Engineer: The target is the GntR C-terminal domain-containing protein from Paenalcaligenes hominis.

Target sequence: MPDAVILGSSPIDLMNARLVLEPAIAATAAMHASTQDIHSMQDLIERGRQAQTPQEWEHWDSALHQRIGDATHNQLLQYFYRVLSVARSQTEWGRLRQQTLNTKNQQLYSEQHAAILQAIQARAPQEAAECMRTHLHTVKRTLIDGIDL

Starting binder sequence: SDEDEEVARGFIALAQEAKNMIEELEEELEDADDDDDDDDDDDDENRKFLLKILIEALKKLLELFENFAKENGNEEAAAFLEALRQ

Folding the sequences together gives this model.
């Protein structure tokens, strides 16, 4: 099962892989997401907003990105994203996220998640890809700042 | 170990599926560019954009897989992935 495949072990390597794949996933979801997919994504964003701990927020963040992958209705893209999800569990990802997540960046990330969903709902694949790319660059920059501390 | 061998087989199989998808997407993109209708509306541009971003993403993902194989000393997988890329 490629689910155990690790694409470079570090959180920065994970972010580089996410930047390769997830904007294309968001663009694909913009073209193929059902109404049920969109409602599920909105629910996951709201659950993330209500998270009480960084671990809870991370759980809902991971679920949202998986749900966007599911909304592509493309099994190969879903499988590639599952590989990235395994890497999130097998790196220092959790430690670094706990060190760097705070209320301010969680609010920013939730706003960026809403922008991605709005682009998907509008059937705008270019906007969805760019919104996802912006989000992932923000996350990557925050993680880099955390490593330098 | 048996887990390492299973991971390597899954990795190679995944790379082959990505290459197949790239070829299908490239053929679809080529057909779209040869269309003589000149009815380029927003749906056509969205479709061409999606094809291009998927092709680019999959090609970069194959490069990441090749780099991973090299970093882990899996010379057989790395050589396979290099050949697949060409």
């Amino acid at each position: 099962m490629p689910d155990a495949v690790i694409l470079g072990s570090s959180p920065i390597d994970l972010m580089n892989a996410r930047l390769v794949l997830e904007p294309a996933i968001a663009a694909t979801a913009a073209m193929h997401a059902s109404t049920q997919d969109i409602h599920s994504m909105q629910d996951l964003i709201e659950r993330g907003r209500q998270a009480q701990t960084p671990q809870e927020w991370e759980h809902w963040d991971s679920a949202l990105h998986q749900r966007i992958g599911d909304a592509t209705h493309n099994q190969l893209l879903q499988y590639f994203y599952r590989v990235l999800s395994v890497a999130r569990s097998q790196t220092e990802w959790g430690r670094l996220r706990q060190q760097t997540l705070n209320t301010k960046n969680q609010q920013l990330y939730s706003e960026q998640h809403a922008a991605i969903l709005q682009a998907i709902q509008a059937r705008a694949p270019q906007e969805a890809a760019e919104c996802m790319r912006t989000h992932l660059h923000t996350v990557k920059r925050t993680l880099i700042d955390g490593i330098d501390l | 170990s048996d887990e390492d061998e299973e991971v390597a087989r899954g990795f190679i199989a995944l790379a082959q599926e990505a290459k197949n998808m790239i070829e299908e997407l490239e053929e679809e993109l080529e057909d779209a560019d040869d269309d003589d209708d000149d009815d380029d509306d927003d749906d056509d541009e969205n479709r061409k954009f999606l094809l291009k971003i998927l092709i680019e993403a999959l090609k970069k993902l194959l490069e990441l897989f090749e780099n991973f194989a090299k970093e882990n000393g899996n010379e057989e997988a790395a050589a396979f992935l290099e050949a697949l890329r060409q």

Analyst: All structures and binding outcomes here are computed predictions rather than measurements.

Engineer: What happens with V7->Y/I53->D, in the binder's first and second helices?

Analyst: It ranks far lower than the start, and the model cannot place it reliably. Originally, V7 grazes the target's M1 and A4, while I53 rests on its A24. A charged aspartate plausibly suits that nonpolar spot poorly, though the bulky tyrosine could also contribute.

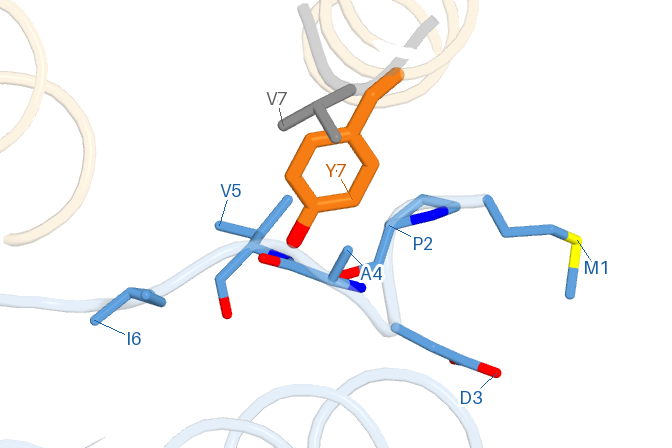
V7->Y overlaid on the earlier pose near target M1 and A4, with the old side chain gray, the new one orange and target residues blue. Throughout, dashed lines are the polar contacts of just the one model drawn; the text counts only contacts that most of the models share.

Engineer: And M21->Q/F68->L, again from the start?

Analyst: This ranks higher and becomes the best design so far. Glutamine keeps methionine's contact with the target's L76. The smaller leucine retains phenylalanine's contact with target I6 and adds D13, while binder I53 gains target P23 and A27. The second helix may seat better, but neither mutation is tested alone.

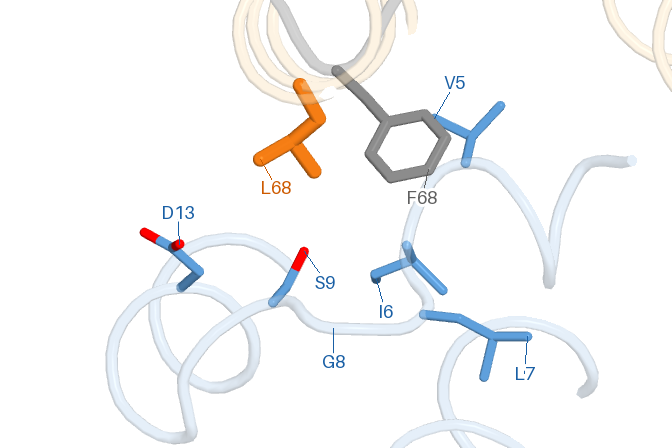
F68->L beside target I6 and D13.

Engineer: What does A18->V/F49->V do on top of that?

Analyst: The predicted effect is negative. The binder's F49 spans target P125, Q126 and A129, whereas valine reaches only Q126. In the first helix, A18 touches target L76 and F80, but valine keeps only F80. Losing the broad aromatic ring is a likely cost.

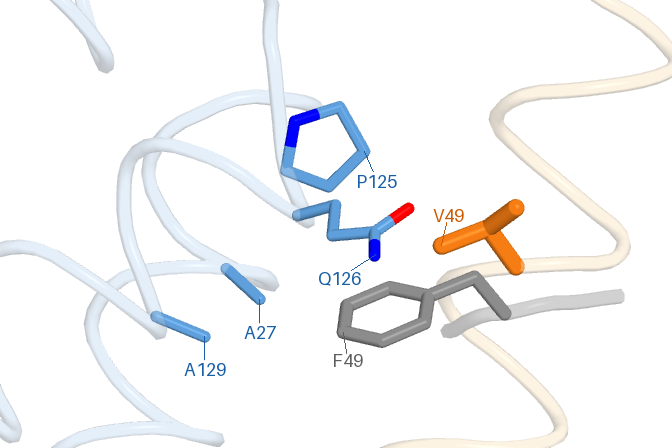
F49->V near target P125, Q126 and A129.

Engineer: How about F11->Y/L58->I?

Analyst: It comes out behind in the prediction. Binder F11 lies against the target's M1, P2 and V5, but tyrosine only brushes P2. Isoleucine likewise loosens L58's contact with target L76 and F80. An added hydroxyl and a shifted branch point each seem to disturb nonpolar packing.

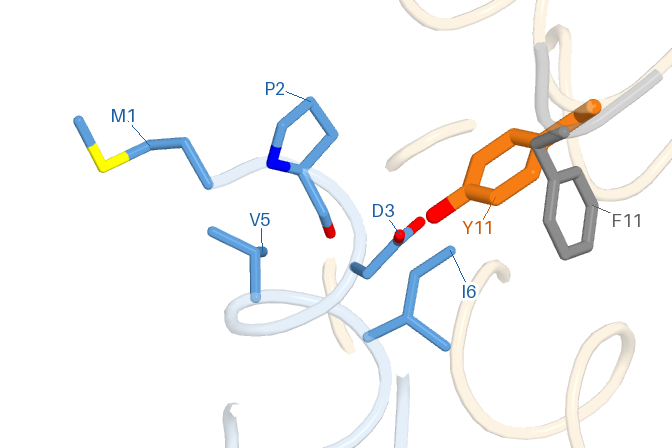
F11->Y near target M1, P2 and V5.

Engineer: What about K60->F/L61->W, neighbors in the second helix?

Analyst: The variant ranks worse. Phenylalanine extends lysine's contact with target V20 to A17 and L21, while tryptophan trades leucine's V20 contact for L76 and keeps F80. However, binder L14 and A18 both lose target F80, so the added bulk may displace the first helix.

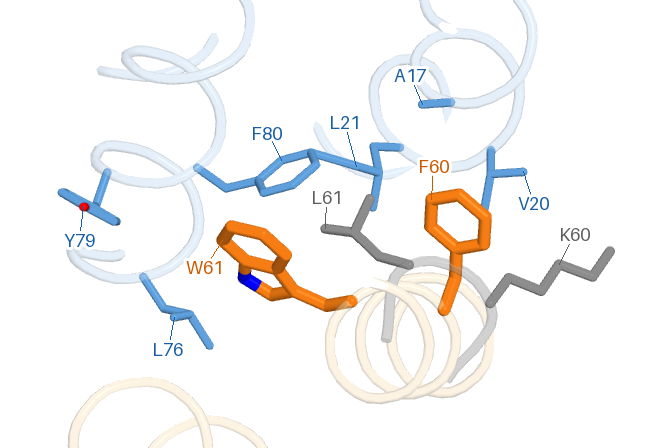
K60->F/L61->W among target A17, V20, L21, L76 and F80.

Engineer: Suppose F11->Y is paired with F49->R?

Analyst: That is predicted to destabilize the complex greatly, and no trustworthy pose emerges. Both phenylalanines cover largely nonpolar patches, around target V5 and P125 respectively. Since tyrosine previously left a pose intact, the charged arginine may be the added burden, though the variants also differ at binder position 58.

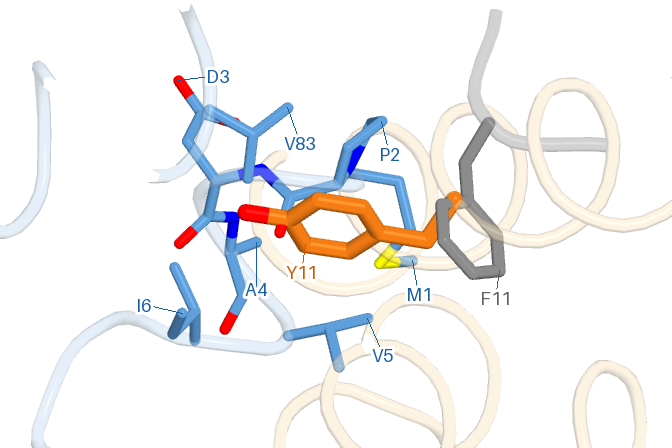
F11->Y overlaid on the earlier pose near target M1, P2 and V5.

Engineer: Where does V7->P/L64->F land?

Analyst: It ranks about level with the best design so far, which stays. Proline still touches target M1 but loses valine's backbone hydrogen bond to it, consistent with proline having no amide hydrogen. Phenylalanine keeps leucine's contact with target A17 and adds D13. The effects may be small or may cancel.

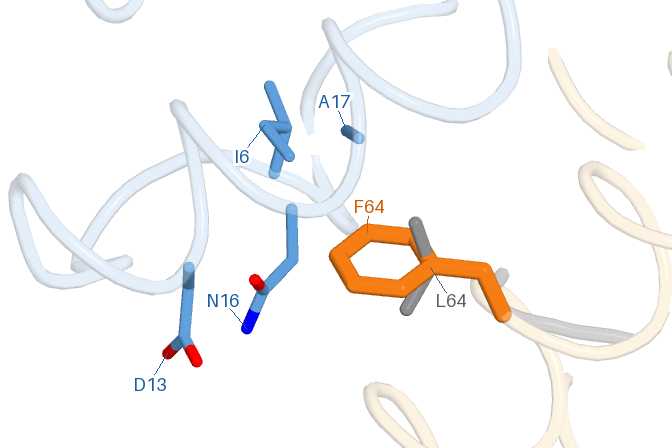
L64->F beside target D13 and A17.

Engineer: And F49->Q/K60->R?

Analyst: It ranks lower. Glutamine hydrogen-bonds to target Q126 but gives up the ring's contacts with P125 and A129. Arginine sits on target V20 just as lysine does. I infer that a polar bond cannot replace the packing at binder position 49, which fits the valine and arginine variants there.

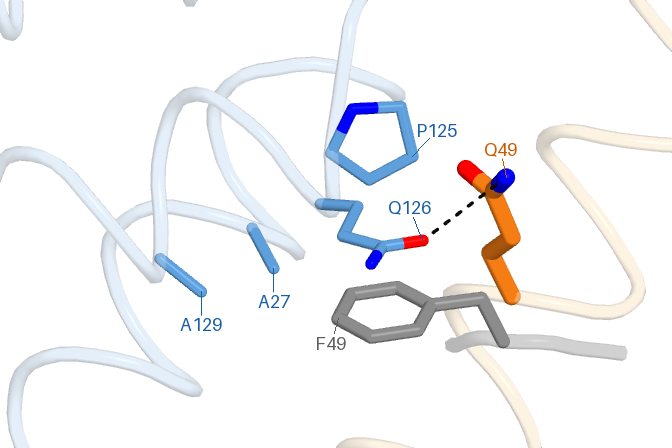
F49->Q near target P125, Q126 and A129.

Engineer: What comes of F11->M/K70->R?

Analyst: The predicted effect is positive, making this the best design so far. The pose shifts, and methionine lies on target V5, I6 and L7, where phenylalanine met M1, P2 and V5. Binder Q21 gains a hydrogen bond to target N74. Neither lysine nor arginine at 70 touches the target steadily, so methionine's flexible, nonpolar chain is the likelier cause, though it is not isolated.

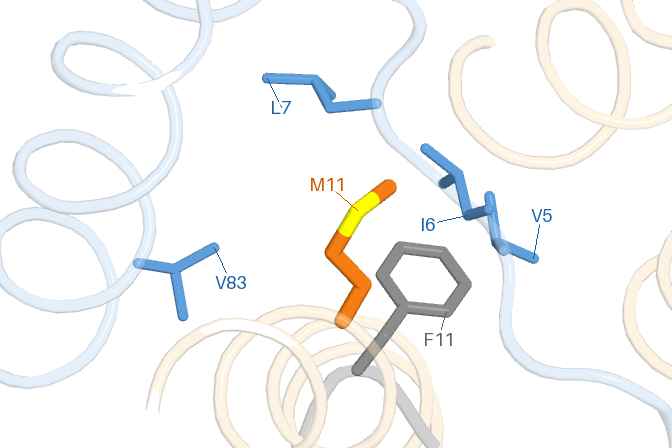
F11->M near target V5, I6 and L7, with the old binder overlaid on the new pose.

Engineer: Building on that, what about E17->Q/L50->Y?

Analyst: It comes out ahead in the prediction, so both mutations carry forward. Tyrosine keeps leucine's contacts with target T28 and M31, drops A27, and hydrogen-bonds to H32. Glutamine only skims target L76, where glutamate packed, and the pose moves again. Adding a polar bond while retaining most packing may help, as may removing a charge beside L76.

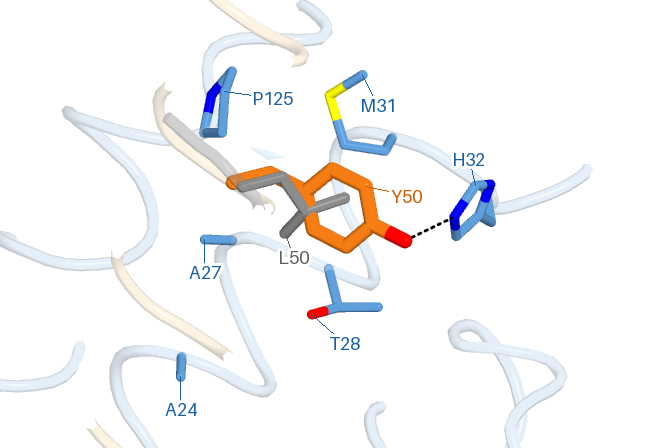
L50->Y beside target T28, M31 and H32.

Engineer: How does M11->W/N46->V fare?

Analyst: It ranks far worse. Tryptophan contacts target V5 instead of methionine's I6, and the binder shifts. Valine keeps asparagine's contact with target P125 and adds M31, but cannot make its side-chain hydrogen bond to the backbone of target R123. The lost bond, the large ring or both could be responsible.

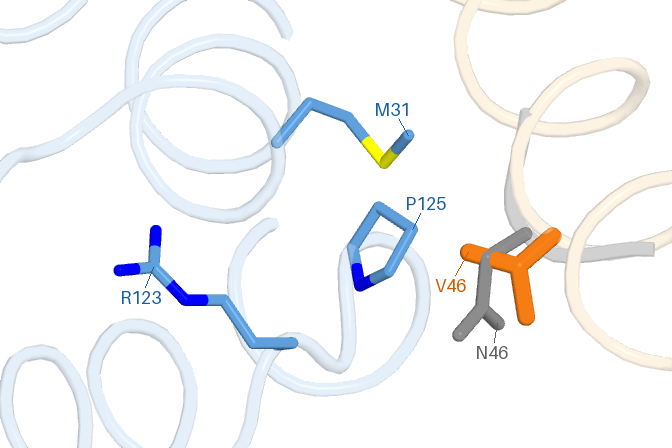
N46->V near target M31, R123 and P125.

Engineer: And Q17->S/A18->L, in the first helix?

Analyst: The prediction puts it behind. Serine, like glutamine, only grazes target L76. Leucine packs against L76 more fully than alanine, but binder L14 loses its own contact there. As with the earlier valine, a larger residue at 18 may crowd this spot, and serine also favors helices less.

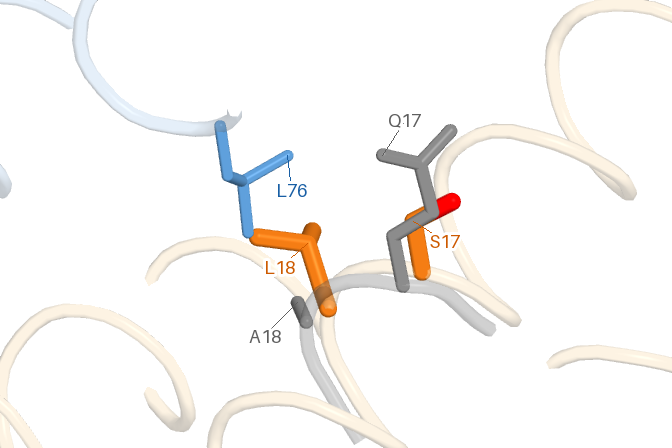
Q17->S/A18->L beside target L76.

Engineer: What does L81->Y do alone, in the third helix?

Analyst: It is predicted to stabilize the complex and becomes the best design so far. Neither residue has a lasting target contact, yet the pose shifts, bringing binder E3, E6 and V7 onto target V86. The effect appears indirect, perhaps through packing among the binder's helices; the contacts do not reveal how.

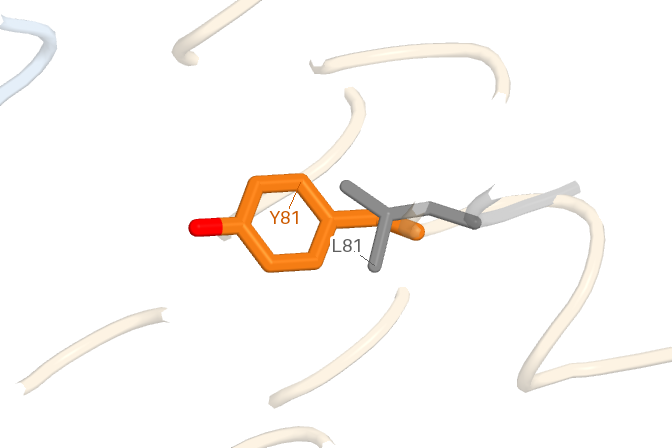
L81->Y, with no target residue close enough to be drawn.

Engineer: What about E76->Q/A83->V in that same helix?

Analyst: The ranking is essentially unchanged, so neither is kept. Glutamine just reaches target M1, which glutamate does not, and position 83 stays off the interface. The binder's N74 gains a hydrogen bond to the target's D3 backbone, with no evident net benefit.

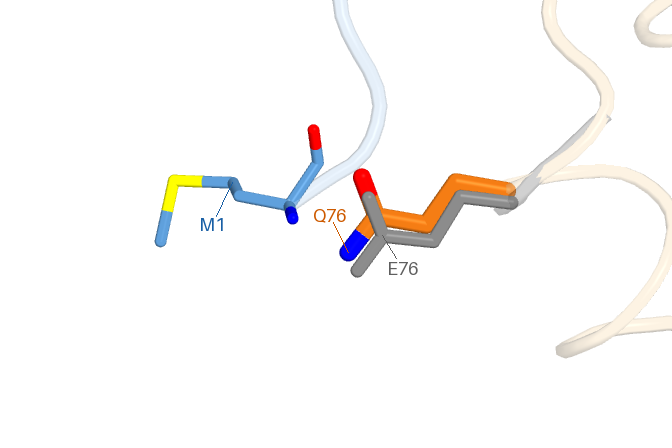
E76->Q near target M1.

Engineer: And K60->F combined with N67->V?

Analyst: It ranks far lower. Lysine only brushes target V20, whereas phenylalanine covers A17, V20 and L21. Position 67 makes no steady contact either way. The pose shifts, and binder E3, E6 and V7 leave target V86. Both variants with F60 fall behind, suggesting that the ring's local packing costs fit elsewhere, although each carries another mutation.

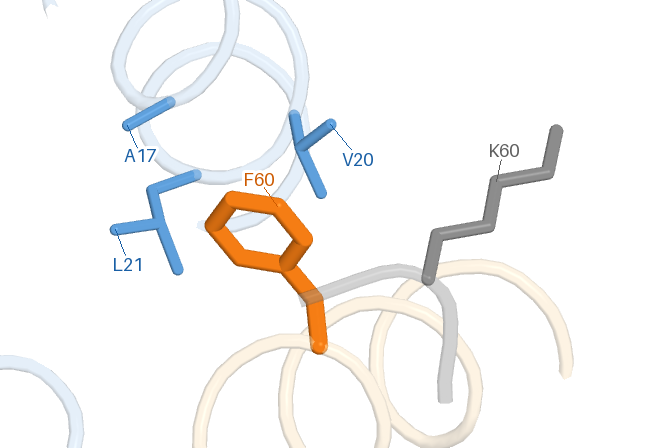
K60->F against target A17, V20 and L21.

Engineer: What happens with E75->P/A79->I, in the third helix?

Analyst: The predicted effect is negative. Neither original residue contacts the target steadily, nor does the proline. Isoleucine reaches target V86 and A87, while the binder shifts and its E3, E6 and V7 lose V86. Isoleucine may compete with the first helix for that patch, or proline may alter the third helix.

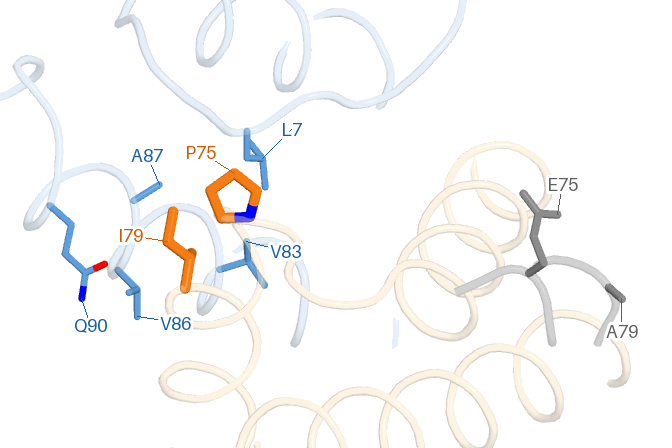
E75->P/A79->I with target V86 and A87, the old binder overlaid on the new pose.

Engineer: Which design is best overall?

Analyst: The one carrying F11->M/E17->Q/M21->Q/L50->Y/F68->L/K70->R/L81->Y. It ranks far higher than the start, with a confidently predicted interface.

Final binder sequence: SDEDEEVARGMIALAQQAKNQIEELEEELEDADDDDDDDDDDDDENRKFYLKILIEALKKLLELFENLARENGNEEAAAFYEALRQ

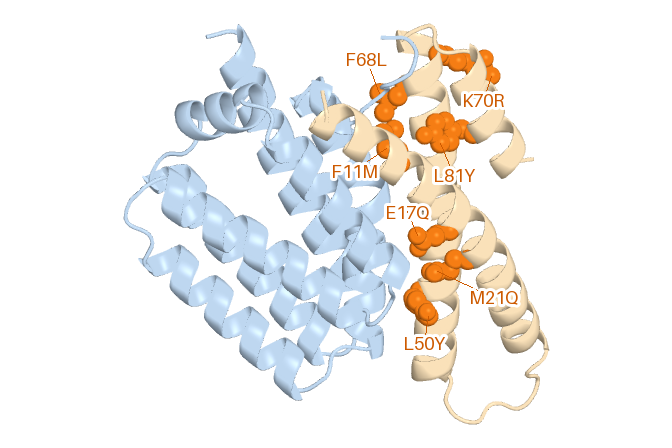
The whole final complex, with the target pale blue, the binder pale orange and side chains that differ from the start as orange spheres.

Engineer: So what does this target want from a binder?

Analyst: The predictions favor mostly nonpolar packing from two helices, though paired mutations leave individual credit uncertain. In the first helix, they favor V7 against target I6, V86 and A87, flexible M11 against target I6 and L7, and L14 against target Y79, F80 and V83.

In the second, they favor aromatic F49 over target P125 and Q126, with aliphatic I53, L54, L58 and L61 on target A24, L77, L76 and V20 respectively. Binder L68 reaches target D13. Polar groups suit positions with a hydrogen-bond partner: binder Q21 with target N74, N46 with the target's R123 backbone, and Y50 with target H32. Away from the interface, tyrosine is favored at binder position 81.

The predictions argue against tyrosine or tryptophan at binder position 11, enlarging 18, small or polar replacements at 49, charge at 53, and bulky rings at 60 or 61. A new local contact often fails to pay when established packing elsewhere is lost.